Interviewer: The target is ribosome-binding factor A from Bacillota: MNIERVNSELQKRITDILRNDINDPRMDSLGIITIMEVQASSDLDNCKVYISVYGGEAKGNDAIKILQSMSNYIRKLLFERMKIRKVPFLTFHLDNTLDYVSKISSLIDETNKNKK

The starting design is a 69-residue helical minibinder: GAEAERARRTRELTALFFELLMEFRSLLKKYGAAVNDGDKAEAGKLMNQLKTVATQTVDVQRQLAALEQ

Modelled complex:
Amino acid sequence: MNIERVNSELQKRITDILRNDINDPRMDSLGIITIMEVQASSDLDNCKVYISVYGGEAKGNDAIKILQSMSNYIRKLLFERMKIRKVPFLTFHLDNTLDYVSKISSLIDETNKNKK
Amino acid sequence: GAEAERARRTRELTALFFELLMEFRSLLKKYGAAVNDGDKAEAGKLMNQLKTVATQTVDVQRQLAALEQ
């Protein structure tokens, strides 16, 4: 079993499900959802799904709670669509890439001020 | 119409935003490795690339926010 290929396929499938197959009005509050990384355990018991959300009214932990409440339904769809021995239980986590973008952006502002 | 144009623009900017985030994360991993290796020249080059992508990401984020109003 190649865990990197499993992670890549999980990322694709979960992305597609979140975009096309959830008919829950709470999805409207999430804005734009991106799956940044997927980390399945080698025994496929558990899978960490790291997400970024942008532009929605639900923030941080609230967005995670909404996604986590749908995890069993998402797992059911993955089972129907994927050709793997076992579909892991999903936990959703915030990705911090946007935090680092903001940090670097602040460094640019400080650098420009110091050059003048 | 105007609504169809706004929707098209949003889809384009959303795709660009995701690509920039993935590029930024990739560059950040390379930057961390260069720092760990003590390769100051490579770290500096990567920091410049990170700055460029960060500026692009913030700009796209701002444009997306403007379309939602």

Where do they meet?

Designer: The binder's helices 1 and 2 lie across target strands carrying I32, T34, M36, E37 and Y54, and a target helix presenting L98, Y100, V101, I104 and I108. The surface is largely hydrophobic. All structures and binding outcomes here are computed, not measured.

Interviewer: Round 1 makes four substitutions in the binder: F17Q, L21I, M22Q and K51E. What do the original residues touch?

Designer: On the target, F17 contacts Y54 and L98, L21 contacts M36 and L98, M22 meets M36, and K51 lies along I104 and I108. The variant is a far poorer predicted binder, with no reliable placement. Two glutamines in hydrophobic contacts may be costly, though no substitution is isolated.

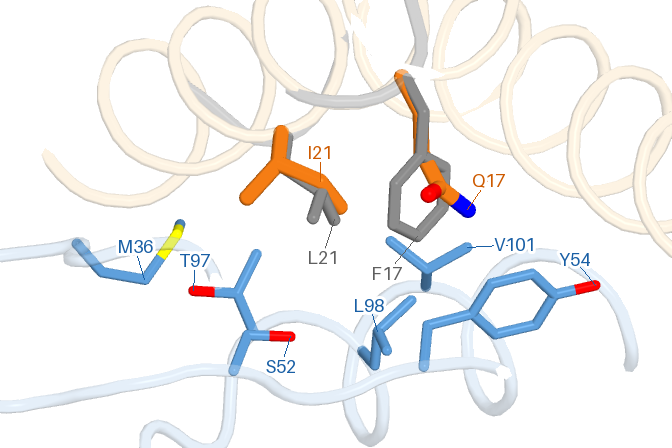
L21I and F17Q laid onto the earlier pose near target M36, Y54 and L98, with old side chains gray, new ones orange and target residues blue. These views use one predicted model apiece and draw its polar contacts as dashes; the description keeps to bonds found in a majority of the models.

Interviewer: Round 2 pairs L21T with V58W, where the valine only grazes target V101 and S105.

Designer: This is a much poorer predicted binder than the start, and its position is uncertain. Threonine may be too short and polar to replace leucine against target M36 and L98, or tryptophan may crowd the target helix.

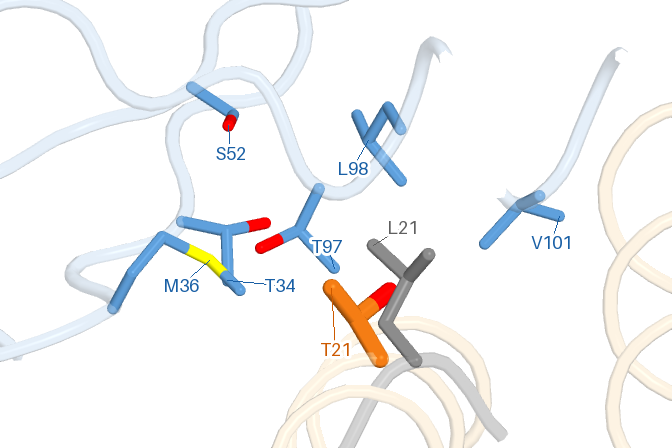
L21T near target M36 and L98.

Interviewer: What about L21I, F24A, A54M and V58L in round 3?

Designer: Binder F24 spreads across target T97, Y100, V101 and I104, and A54 sits against I104. The result is a far poorer predicted binder that finds no dependable pose. Losing the broad ring plausibly leaves a gap, while larger residues at 54 and 58 may not fit.

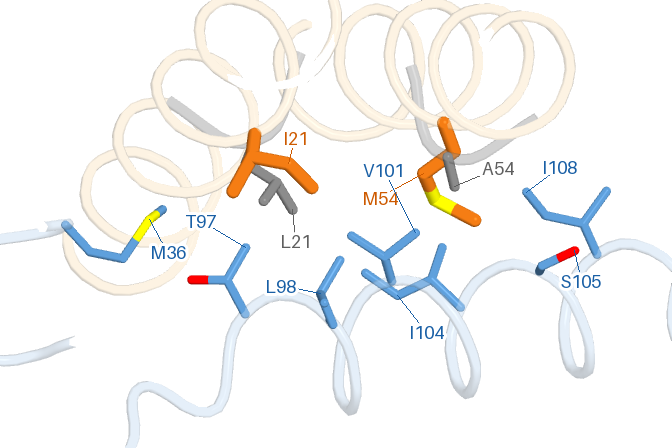
L21I and A54M near target M36, L98 and I104.

Interviewer: Round 4 brings F17I, F24E, K51I and A54F.

Designer: Between them, the old residues cover target Y54 and the helix from T97 to I108. Again we get a far poorer predicted binder, with no trustworthy placement. Glutamate would put a charge on hydrophobic surface, and phenylalanine needs much more room than alanine. Either could contribute.

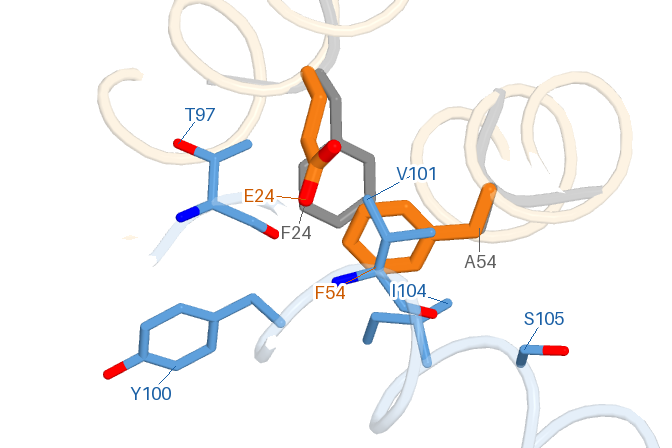
A54F and F24E laid onto the earlier pose near target Y100, V101 and I104.

Interviewer: And round 5, with F18W, M22L, M47D and A54K?

Designer: Binder F18 rests on target T34, M22 on M36, and both M47 and A54 on I104. These substitutions give a much poorer predicted binder, without a credible pose. I suspect the two charges beside target I104, but the changes on helix 1 could matter too. The start remains the running best.

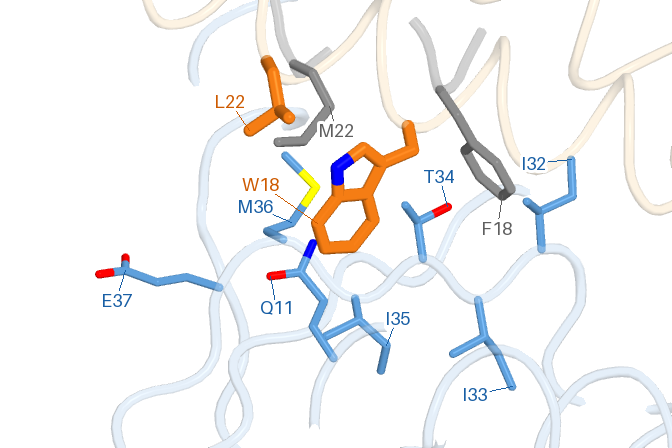
F18W and M22L near target T34 and M36.

Interviewer: Round 6 tries M22F and T57I. The methionine touches target M36, and the threonine target V101.

Designer: The pair makes a better predicted binder and becomes the running best. F22 covers target T34 as well as M36, and I57 keeps the V101 contact. Elsewhere, binder F18 gains target Y54, L21 gains T97 and R25 settles against E37, while Q61 loses its packing on Y54. A wider ring and a more hydrophobic partner for valine both seem suitable, so the credit can't be divided.

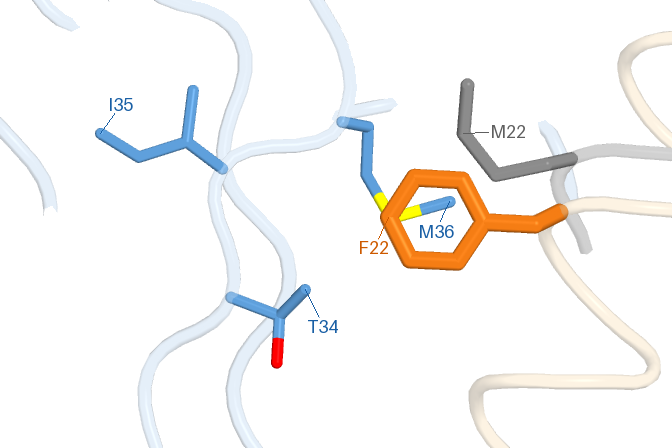
M22F beside target T34, I35 and M36.

Interviewer: From there, round 7 adds A2P, T14V, G44A and L50R.

Designer: Binder T14 touches target I32, and L50 touches target I104; A2 and G44 have no lasting contact. This one is a poorer predicted binder. V14 reaches target Y54 as well as I32, R50 still lies on I104, and the other two remain out of contact. Those contacts don't explain the decline, though arginine's charge may suit I104 less than leucine does.

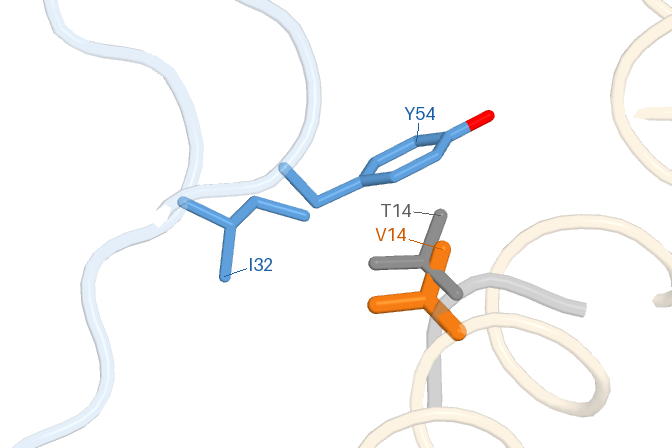
T14V beside target I32 and Y54.

Interviewer: Round 8 is F17L, R25P, L28M and E68L. What are those positions doing?

Designer: Binder F17 contacts target L98, and R25 lies against M36 and E37, forming salt bridges with E37 and D95. Binder L28 meets target Y100, and E68 hydrogen-bonds to target Y54. The variant is a far poorer predicted binder and can't be placed reliably. Proline cannot form those salt bridges and tends to break helices, making it a likely contributor.

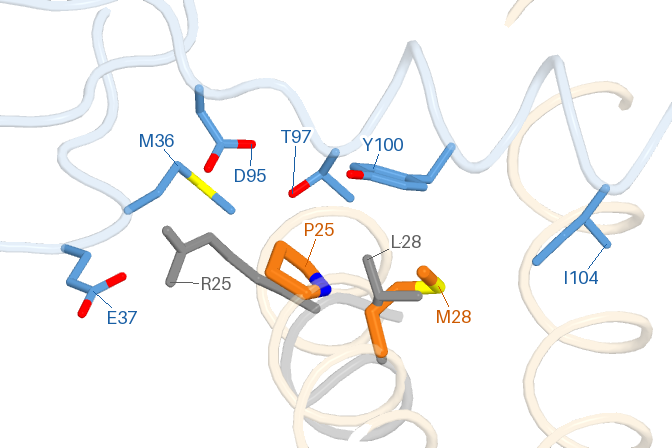
R25P and L28M laid onto the earlier pose near target E37, D95 and Y100.

Interviewer: Round 9 is T14I alone, at the threonine touching target I32.

Designer: That gives a better predicted binder, and it is carried forward. I14 contacts both I32 and Y54 on the target, probably extending the hydrophobic cover over the strands. Valine makes the same contacts in round 7, which hints that the trouble there lies with another substitution.

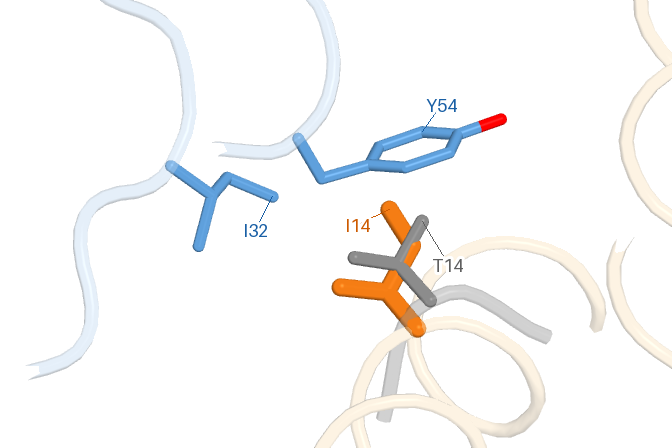
T14I beside target I32 and Y54.

Interviewer: Round 10 combines F22N and F24R.

Designer: F22 covers target T34 and M36, while F24 spans T97, Y100, V101 and I104. Replacing both yields a far poorer predicted binder with no settled pose. A small amide and a charged chain presumably can't stand in for two rings on these surfaces.

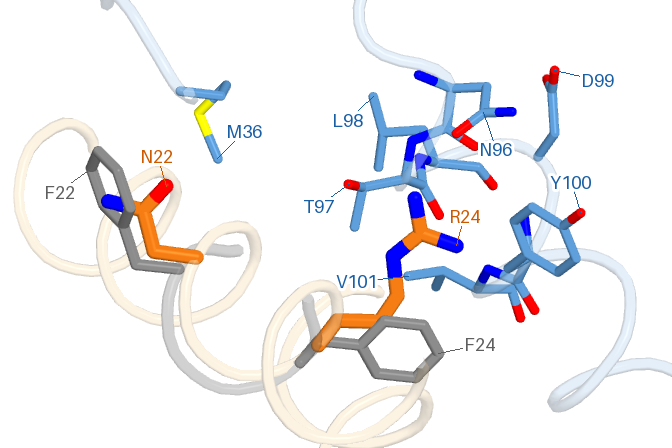
F24R and F22N laid onto the earlier pose near target M36, T97, Y100 and V101.

Interviewer: In round 11, S26G changes a helix 1 serine with no persistent target contact.

Designer: It is about as good a predicted binder as the running best, which stays. Glycine makes no contact either. It can destabilize helices, but no clear cost appears here.

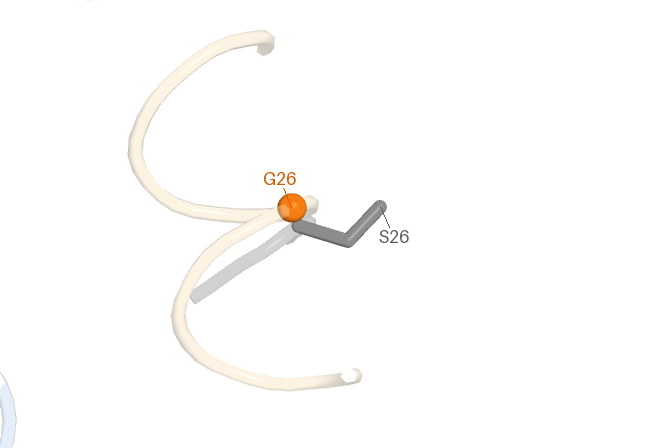
S26G, with no target residue close enough to draw.

Interviewer: What of A41K in round 12?

Designer: A41, on helix 2, is clear of the target. The variant is a comparable predicted binder and isn't kept. Lysine finds no partner on the target, which probably explains why its charge matters so little.

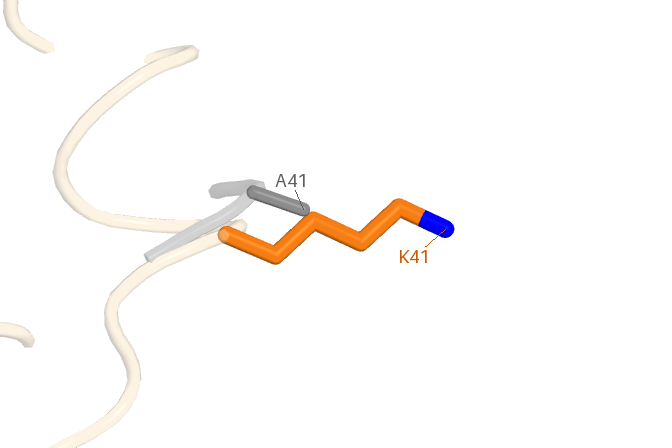
A41K, with no target residue near enough to show.

Interviewer: Round 13 puts A41K together with G44A, both at positions off the interface.

Designer: Neither a better nor a poorer predicted binder emerges, so the running best stands. Both new residues stay away from the target. Alanine generally favors a helix more than glycine, but brings no evident benefit here.

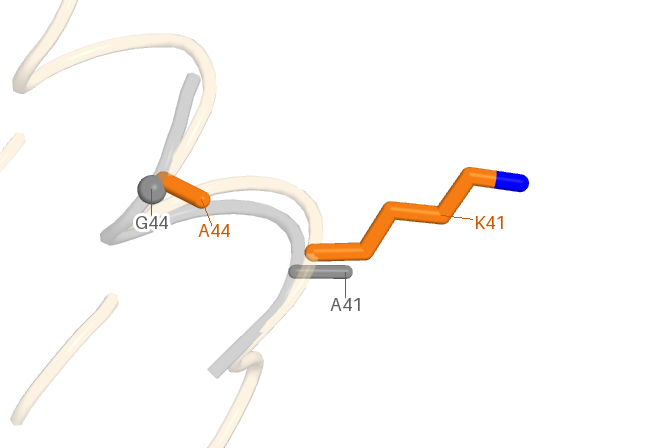
A41K and G44A, with no target residue within drawing range.

Interviewer: Round 14 has A2P, F18Q, A41K and L46H.

Designer: Only F18 has steady contacts, with target I32, T34, S52 and Y54. The combination is a better predicted binder, and all four enter the running best. Q18 still lies against target I32 and T34, and adds hydrogen bonds to T34 and the backbone of I33. The other three stay out of contact. Binder F17 gains target I32, L21 trades T97 for M36, and Q61 regains Y54, which binder I14 and L64 lose.

Interviewer: Why might glutamine suit that spot?

Designer: An exposed strand backbone and a threonine offer polar groups that an amide can pair with and a phenyl ring cannot. That makes F18Q the likeliest cause, though it is never tried alone.

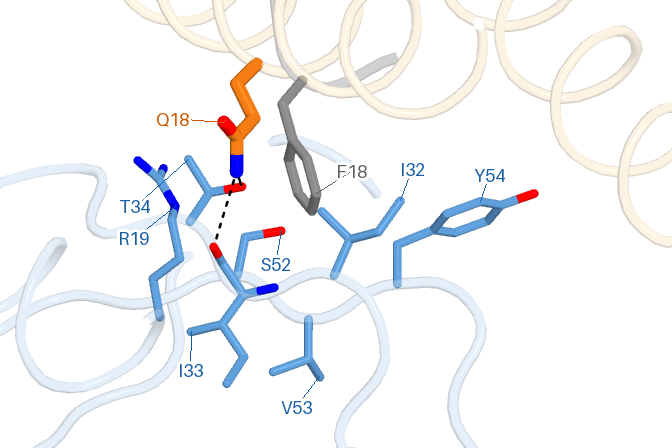
F18Q beside target I32, I33, T34 and Y54.

Interviewer: Round 15 tries F17Q, L21S, R25N and L64F.

Designer: Binder F17 now touches target I32, Y54 and L98, and L21 touches M36 and L98. R25 bridges to target E37 and D95, while L64 just brushes I32. The outcome is a far poorer predicted binder with no convincing pose. Giving up two hydrophobic side chains and the salt-bridging charge together probably removes too much.

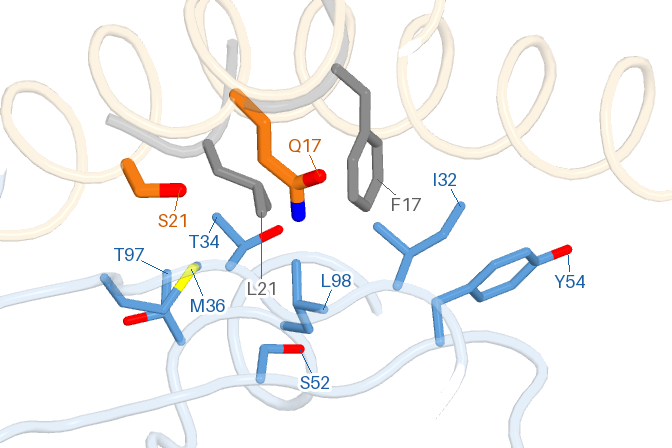
F17Q and L21S near target I32, M36, Y54 and L98.

Interviewer: Round 16 makes only F17M, at that ring among target I32, Y54 and L98.

Designer: The single substitution produces a far poorer predicted binder. M17 holds no steady target contact. Binder Q18 loses both hydrogen bonds and F22 loses target T34, although L21 picks it up. Methionine is hydrophobic too, so the ring's shape and rigidity seem to matter, perhaps by positioning helix 1 for its neighbors.

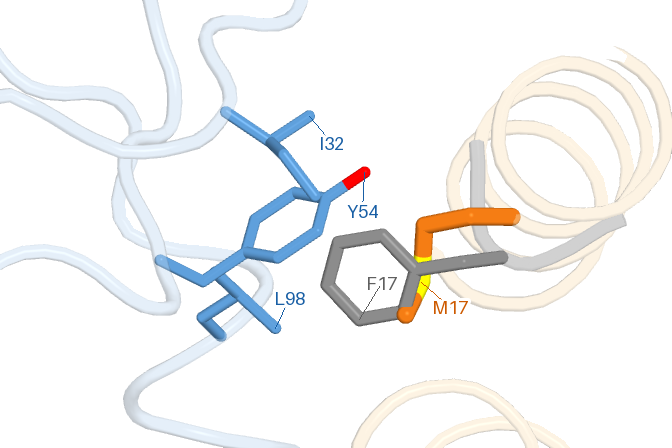
F17M near target I32, Y54 and L98.

Interviewer: Which design is best overall?

Designer: The one from round 14, carrying A2P, T14I, F18Q, M22F, A41K, L46H and T57I. It is a far better predicted binder than the start, with a confidently modelled interface. Its sequence is: GPEAERARRTRELIALFQELLFEFRSLLKKYGAAVNDGDKKEAGKHMNQLKTVATQIVDVQRQLAALEQ

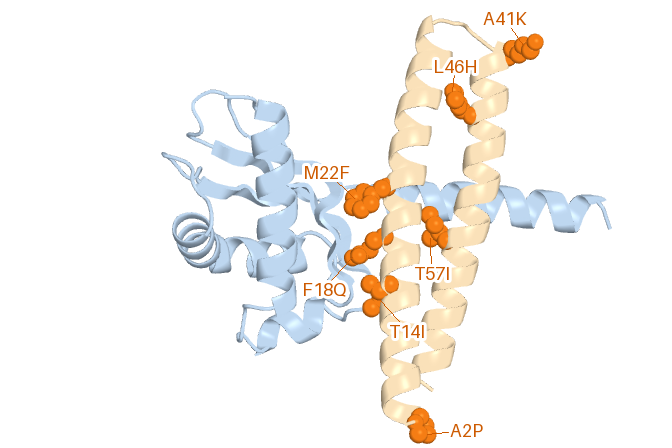
The whole final complex, with the target pale blue, the binder pale orange and side chains that differ from the start as orange spheres.

Interviewer: So what does this target want from a binder?

Designer: The predictions favor a hydrophobic face with a few well-placed polar groups. The clearest evidence, from single substitutions, supports phenylalanine at binder position 17, among target I32, Y54 and L98, and isoleucine at 14, against I32.

Grouped substitutions suggest the rest. Binder L21 and F22 cover the region around target M36, while F24, L28, L50, A54 and I57 cover the target helix at Y100, V101 and I104. Polar groups appear welcome where they have partners: binder Q18 at target I33 and T34, and R25 at target E37 and D95, with K29 also bridging to E37 in the final model.

The predictions argue against replacing the rings at 17 or 24 and, more tentatively, against changing L21, enlarging A54, putting proline at 25 or adding charges against target I104. The substitutions at 26, 41 and 44, away from the target, make little predicted difference.